The target is a HEPN domain-containing protein from Cyanobacteriota: MEDYQAAHGQRDQDTGALHRGDRKIAAMHWGGCTIECLLKAMILAQIGNPQQRQWHTSQQPQPHGIERPGHDLQDALRKHQKLADRVNKFPEVRSWLSRVNDPGGHFIHLRYSADEPDSEAYKEWWTAYERLYRWLVKQTTQM

The starting binder is a nanobody (VHH): DVQLVESGGGLVQPGGSLRLSCAASESSIKPYAIAWYRQGPGEQRELVAVITSKGDAFYADSVKGRFTISRDNAKNMVYLLMSNLRPEDTAVYYCNRLFGGPWGQGTQVTVSS

Co-folded model of the target and the binder:
Amino acid sequence: MEDYQAAHGQRDQDTGALHRGDRKIAAMHWGGCTIECLLKAMILAQIGNPQQRQWHTSQQPQPHGIERPGHDLQDALRKHQKLADRVNKFPEVRSWLSRVNDPGGHFIHLRYSADEPDSEAYKEWWTAYERLYRWLVKQTTQM
Amino acid sequence: DVQLVESGGGLVQPGGSLRLSCAASESSIKPYAIAWYRQGPGEQRELVAVITSKGDAFYADSVKGRFTISRDNAKNMVYLLMSNLRPEDTAVYYCNRLFGGPWGQGTQVTVSS
């Protein structure tokens, strides 16, 4: 749980390595997971009371915690209203998020896919990923 | 786990400059985004600057244009160059991985006329 809170930078570097190695499916899968981890860290960080900075799940009930979102990035964003409002204000950010969340099917399902994306679609994905990651990190200075 | 130790704080006059250092031991900072935070008297800790593992830097509006965060991965160091300091910059300054674990002792910066 706490590992992904600090590890998003490592995962971004891993995504970059996959991109440079022309590993498109793996890059899109791992990039989606990277943004998921960063969003989840931002959700927990918004909570001022440290005892409430924990996930509530059916397997580990934490009545003071927040309900853990699944893998869908749009669903995760709904747990952070201030960030959601900022995303919704900018059409380009909404577009980046949508493309990273669903680069040709939801990003989490790419681990089962053998279908290579076309080059242009992949280039658009990489641009969206890079800009979204940088934009989200910038938002940490605005919260 | 990365252990980060802050240094370089002190007493400075308004308009002055100071460079803070964040020294890592045990493990490399290379894979991590590193942030500087500050906590003034009676205030909550706030993030003032962050630098990604790739070197992209971002700043809180209150320090933008006056503070510069940088990293030297070879030396396992992160720095905060503070210029044109104001009394409201008085705080204990901490560095940590962005959303990271335990806090160090911090380094006191006091801006006093």

The site is mostly helical. On the target, it brings together a largely polar stretch from Asp3 to Gln13, a nonpolar patch around Ala41, Met42 and Ala45, a loop carrying Pro50, Gln51 and Arg53, and a helical face from Tyr129 to Gln142. Residues are numbered sequentially along each chain, without an antibody numbering scheme.

Nothing here is measured: the complexes are predicted, and each outcome comes from scoring the modelled interface. Every variant is made from the running best and compared with it, beginning with the starting nanobody.

## Variant 1: F99R

Binder Phe99, in CDR3, rests against target Gln5, Ala41, Met42, Ala45 and Thr140. With arginine in its place, the variant scores far below the running best and is dropped.

The complex cannot be modelled reliably, so the new contacts are unknown. A likely explanation is that a charged group is costly to bury against the largely nonpolar surface that the ring covers.

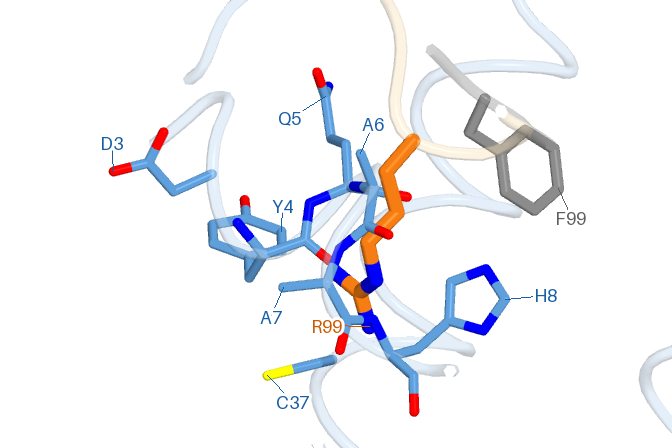
F99R is laid onto the earlier pose near target Gln5, Ala6 and His8, with the old side chain gray, the new one orange and target residues blue. Throughout, dashed lines are the polar contacts of just the one model drawn; the discussion ignores those that don't recur across predictions.

## Variant 2: D56K

In CDR2, binder Asp56 lies against target Arg134 and forms a salt bridge with it. Reversing the charge with lysine is predicted to impair binding severely, and the starting design stays.

Again, no trustworthy binding geometry emerges. The mutation probably exchanges an attraction for repulsion between two positive side chains.

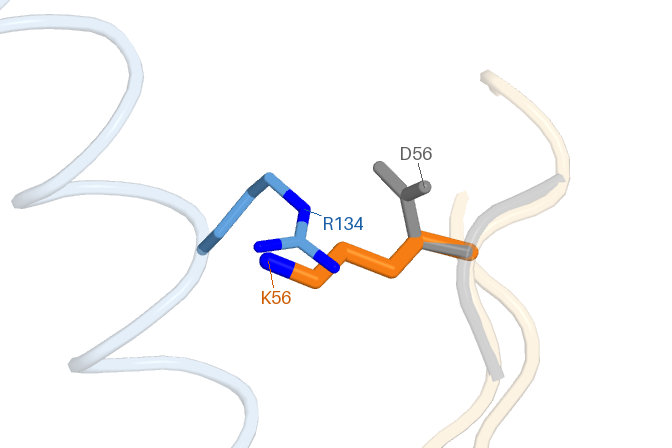
D56K is overlaid on the earlier pose beside target Arg134.

## Variant 3: Y59F

Binder Tyr59, also in CDR2, makes a backbone hydrogen bond to target Thr141. Phenylalanine keeps its ring and removes its hydroxyl. The variant scores about level with the running best and is not kept.

Phe59 has backbone hydrogen bonds to target Thr141 and Gln142. The hydroxyl seems dispensable, as one would expect if the main chain provides the contact.

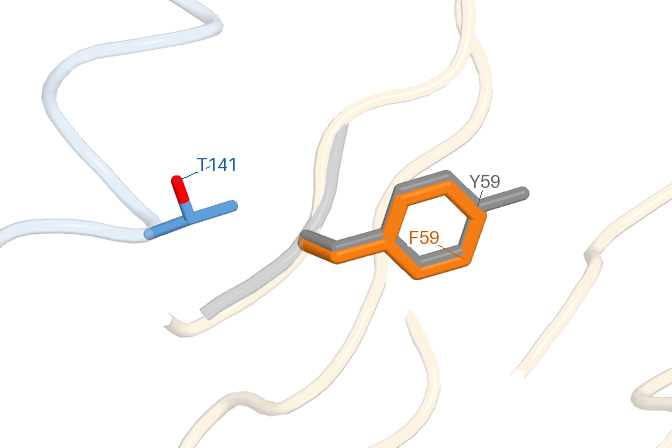
Y59F is shown next to target Thr141.

## Variant 4: K54R

Binder Lys54 in CDR2 forms a salt bridge with target Asp12. Changing it to arginine is predicted to improve binding, and this variant becomes the running best.

Arg54 pairs with both Asp12 and Glu130 of the target, while binder Lys30 gains a backbone hydrogen bond to target Gln13. Arginine spreads its charge over a broad group with several hydrogen bond donors, which may suit a position between two acids.

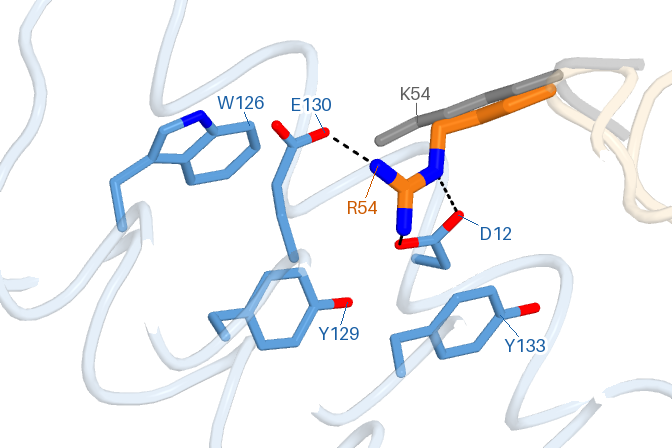
K54R is shown among target Asp12, Trp126, Tyr129, Glu130 and Tyr133.

## Variant 5: G101E

Binder Gly101 in CDR3 has no lasting contact with the target. Putting glutamate there leaves predicted binding essentially unchanged, so the running best stands.

Glu101 forms a salt bridge with target Arg53, but a backbone hydrogen bond between binder Phe99 and target Gln5 disappears. The two changes may cancel, or the new ion pair may barely repay the cost of displacing water.

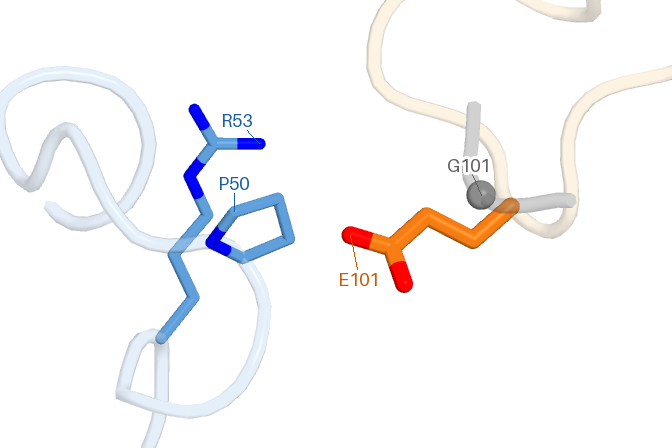
G101E appears with target Pro50 and Arg53.

## Variant 6: Y59N

Asparagine now replaces binder Tyr59, with its backbone hydrogen bond to target Thr141. The result scores about the same as the running best, and tyrosine stays.

Asn59 preserves that bond. Elsewhere, binder Arg54 loses its bridge to target Glu130, and binder Phe99 its backbone bond to target Gln5, so neither appears essential. Together with Y59F, this suggests that the side chain at position 59 matters little.

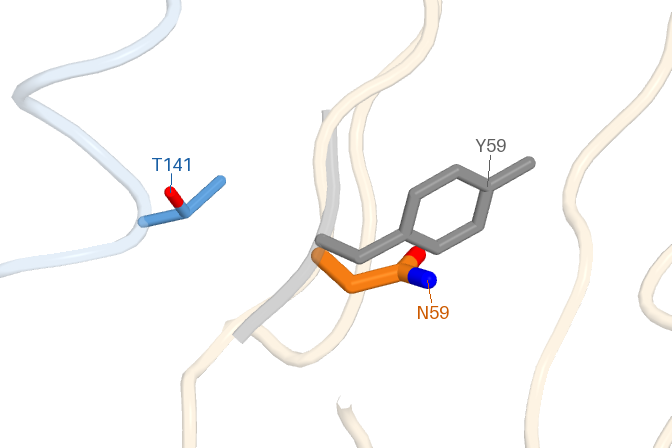
Y59N is drawn beside target Thr141.

## Variant 7: L98F

Binder Leu98 in CDR3 sits against target Thr140. Enlarging it to phenylalanine gives a variant that scores far below the running best, so leucine is retained.

Phe98 touches target Val137 as well as Thr140. Binder Leu47 also reaches target Thr140, and binder Arg54 settles against target Asp12. These added contacts do not explain the loss, although the rigid ring may fit poorly in a space suited to leucine.

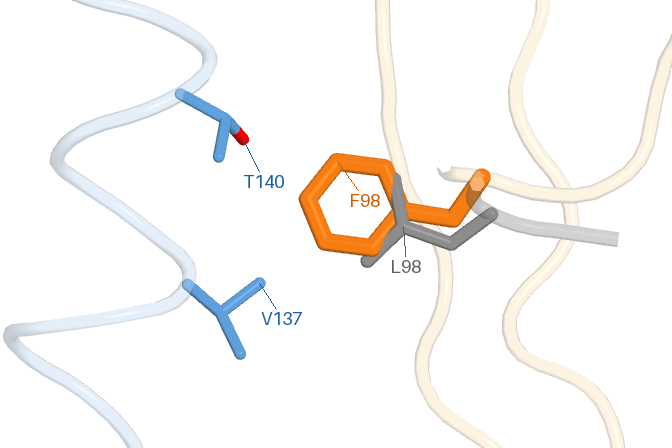
L98F is shown with target Val137 and Thr140.

## Variant 8: S53R

Binder Ser53 in CDR2 touches target Gln13 and hydrogen bonds to it. The arginine variant scores above the running best and takes its place, carrying K54R along.

Binder Arg53 keeps the hydrogen bond and extends across target Gly9, Gln10 and Gln13. In CDR1, Pro31 gains contact with target Ala6, while Tyr32 meets target Gln5 and hydrogen bonds to target Asp3. Some interactions go, including those of binder Lys30 with target Gln13 and binder Arg97 with target Asp3. The net gain plausibly comes from broader coverage of the target's N-terminal helix.

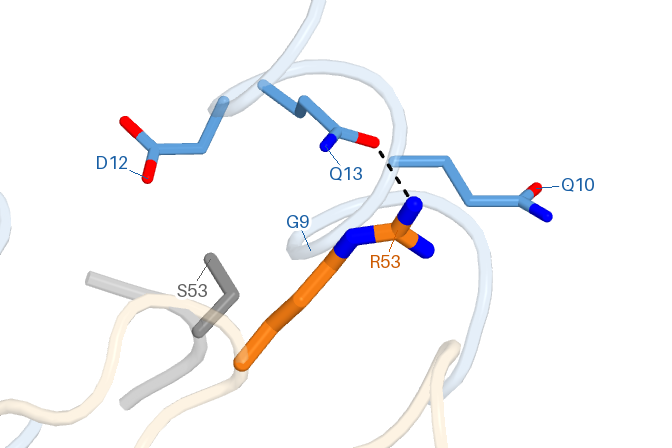
S53R is shown alongside target Gly9, Gln10, Asp12 and Gln13.

## Variant 9: R54F

Phenylalanine replaces binder Arg54, the partner of target Asp12 and Glu130. The mutation is predicted to impair binding greatly and is discarded.

Phe54 only grazes the two acids. Binder Arg53 picks up a salt bridge with target Asp12, but CDR1 loses contacts with target Asp3 and Ala6. A ring with neither charge nor a hydrogen bond donor is probably a poor neighbour for carboxylates.

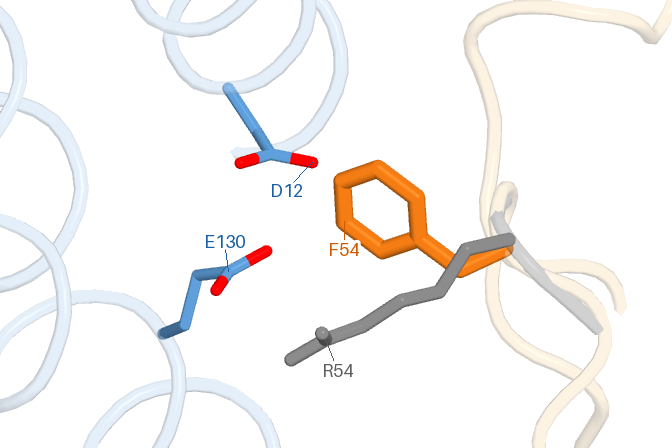
R54F is shown with target Asp12 and Glu130, with the old binder laid onto the new pose.

## Variant 10: T52A/D56E

Two CDR2 residues change together: Thr52, which touches target Val137, and Asp56, which pairs with target Arg134. This variant scores far below the running best, and neither mutation is kept.

Glu56 maintains the salt bridge, whereas Ala52 makes no consistent contact, and binder Val50 shifts from target Val137 to Thr141. Poorer packing around Val137 is a reasonable explanation, but the longer acid could also displace the loop. The two effects cannot be separated here.

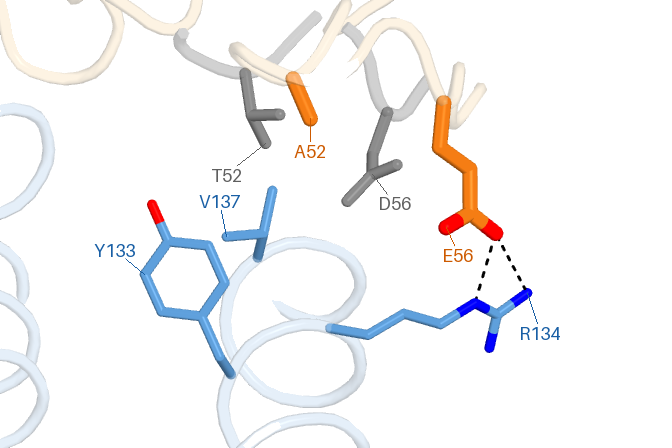
T52A/D56E is drawn with target Tyr133, Arg134 and Val137.

## Variant 11: R54S

Binder Arg54, bridging target Asp12 and Glu130, is shortened to serine. The change is predicted to impair binding sharply, so arginine remains.

Ser54 has no stable hold on the target, and CDR1 rearranges, with Tyr32 moving from target Asp3 and Gln5 to Gln10. Polarity alone seems insufficient at position 54, presumably because the side chain must also reach the acids.

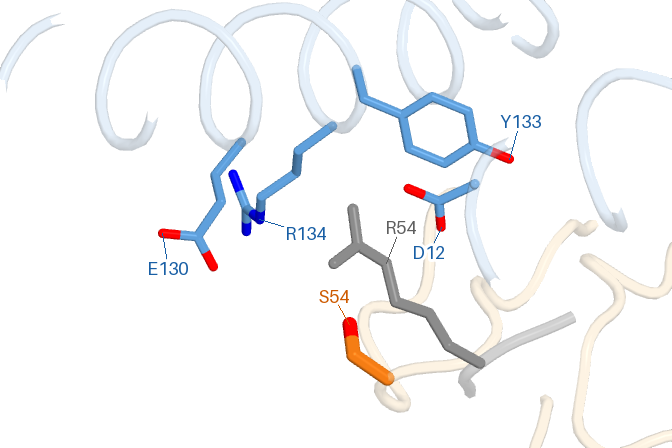
R54S appears with target Asp12, Glu130, Tyr133 and Arg134.

## Variant 12: A33L/G101E

Binder Ala33 in CDR1 only brushes target His8, and binder Gly101 has no regular partner. With leucine and glutamate at these positions, the variant scores above the running best, and both mutations are carried forward.

Leu33 nestles against target Gln5, His8 and Val137 and makes a backbone hydrogen bond to Gln5. Glu101 lies against target Pro50 and hydrogen bonds to Gln51. CDR2 gains packing against target Tyr133, Arg134 and Thr141, while giving up some against Gly9 and Gln10.

Since G101E alone is neutral in an earlier background, leucine filling space between two helices is the likelier source of the gain. However, Glu101 has different partners here and may contribute too.

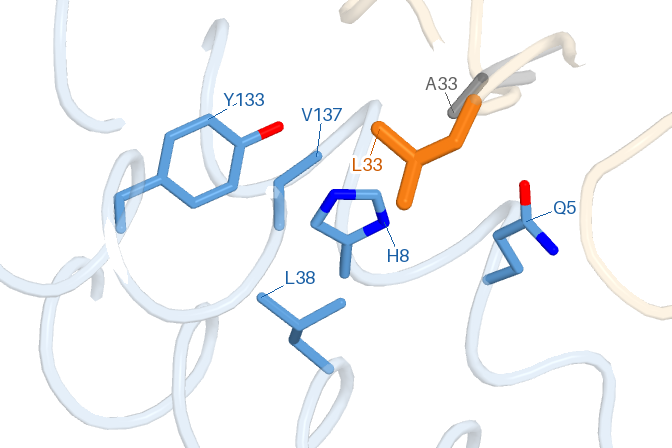
A33L is shown among target Gln5, His8, Leu38, Tyr133 and Val137.

## Variant 13: R54Y/F99Y

Binder Arg54 pairs with target Asp12 and Glu130, while binder Phe99 touches target Met42 and Ala45 and has a backbone hydrogen bond to target Arg53. Turning both into tyrosine has little effect on predicted binding, and the running best is unchanged.

Tyr54 lies against target Asp12 and hydrogen bonds to it, and Tyr99 covers target Ala41, Met42 and Ala45. Tyrosine offers the donor that Phe54 lacks and the reach that Ser54 lacks, so positive charge may be optional there. One mutation could, however, be masking a cost of the other.

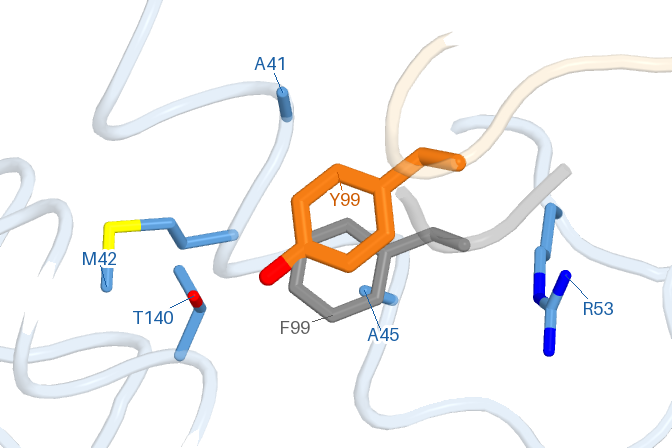
F99Y is drawn with target Ala41, Met42, Ala45, Arg53 and Thr140.

## Variant 14: F58V

The ring of binder Phe58, in CDR2, lies across target Arg134, Val137 and Lys138. Substituting valine is predicted to impair binding, and the variant is set aside.

Val58 touches the same residues plus target Thr141, which binder Val50 no longer reaches. The list of partners does not account for the decline. A broad ring may simply cover Val137 and the aliphatic stems of Arg134 and Lys138 more fully.

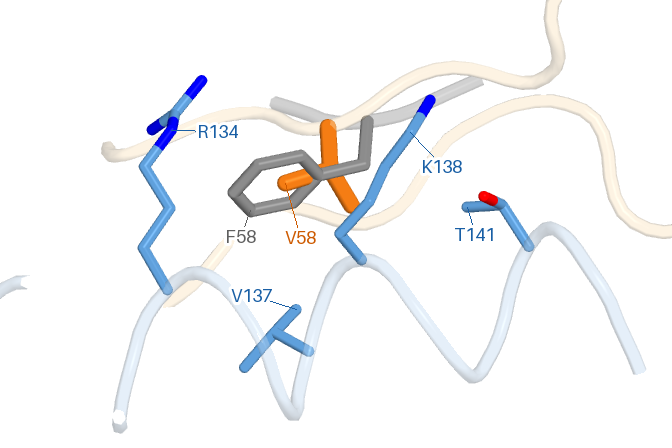
F58V is shown against target Arg134, Val137, Lys138 and Thr141.

## Variant 15: L33T

Threonine replaces binder Leu33, which contacts target Gln5, His8 and Val137. The variant scores far below the running best, so leucine stays.

Thr33 makes only glancing contact with target His8 and Tyr133, and binder Tyr32 loses its hydrogen bond to target Asp3. Like alanine, threonine appears too short to fill this space. Because Glu101 is still present, the result supports an important role for Leu33.

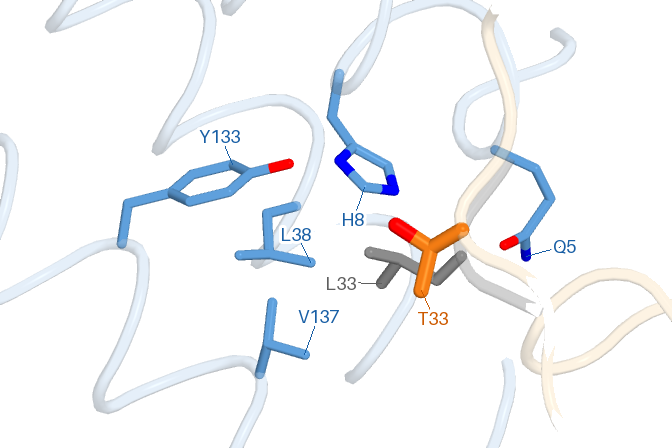
L33T appears among target Gln5, His8, Leu38, Tyr133 and Val137.

## Variant 16: F58D/F99S

Small polar residues replace two binder rings: Phe58, on target Arg134, Val137 and Lys138, and Phe99, on target Met42 and Ala45. The pair scores below the running best and is not adopted.

Asp58 touches only target Lys138. Ser99 keeps target Ala45 and the backbone bond to target Arg53 but loses Met42, while binder Glu101 gains a salt bridge with that same arginine. Reduced nonpolar coverage probably explains the decline, though each mutation's share is unknown.

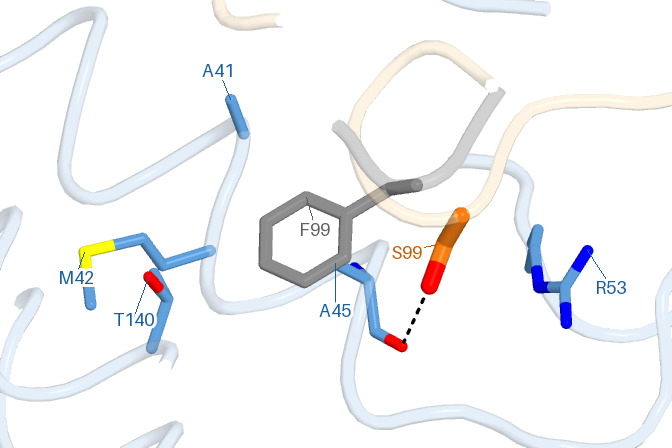
F99S is shown with target Ala41, Met42, Ala45, Arg53 and Thr140.

## The final design

The overall best is variant 12, which carries A33L/S53R/K54R/G101E and scores far above the starting nanobody, with a confidently predicted interface.

Its sequence is: DVQLVESGGGLVQPGGSLRLSCAASESSIKPYLIAWYRQGPGEQRELVAVITRRGDAFYADSVKGRFTISRDNAKNMVYLLMSNLRPEDTAVYYCNRLFGEPWGQGTQVTVSS

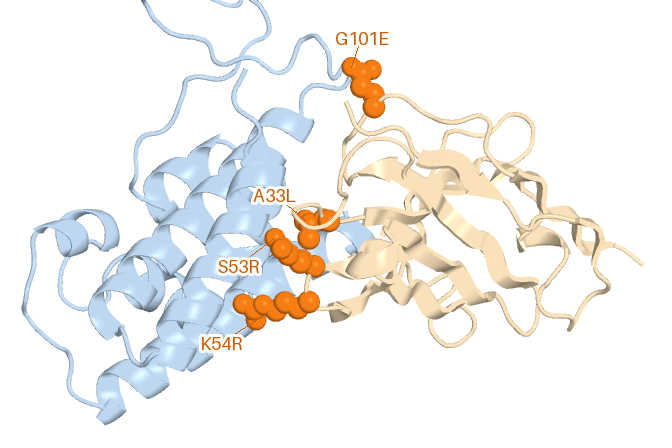
The whole final complex is shown with the target pale blue, the binder pale orange and the side chains of A33L/S53R/K54R/G101E as orange spheres.

## What this target wants from a binder

The predictions favor a well-fitted nonpolar centre around target Val137, Thr140 and Thr141. In the binder, that means leucine's reach at position 33, an aromatic ring at 58 and leucine at 98, supported by Leu47, Val50 and Thr52. A ring at binder position 99 suits the patch around target Met42 and Ala45.

Around this centre, they favor matched polar groups. Arginine at binder position 53 lies along the target's N-terminal helix. Position 54 appears to need a long hydrogen bond donor facing target Asp12, with arginine the best supported choice, and aspartate at 56 complements target Arg134. Binder position 59 tolerates different side chains, and glutamate at 101 is compatible but shows no predicted benefit alone.

The changes to avoid in the binder, by these predictions, are positive charge at 56 or 99, a short or purely nonpolar side chain at 54, smaller residues at 33 or 58, phenylalanine at 98, and T52A combined with D56E.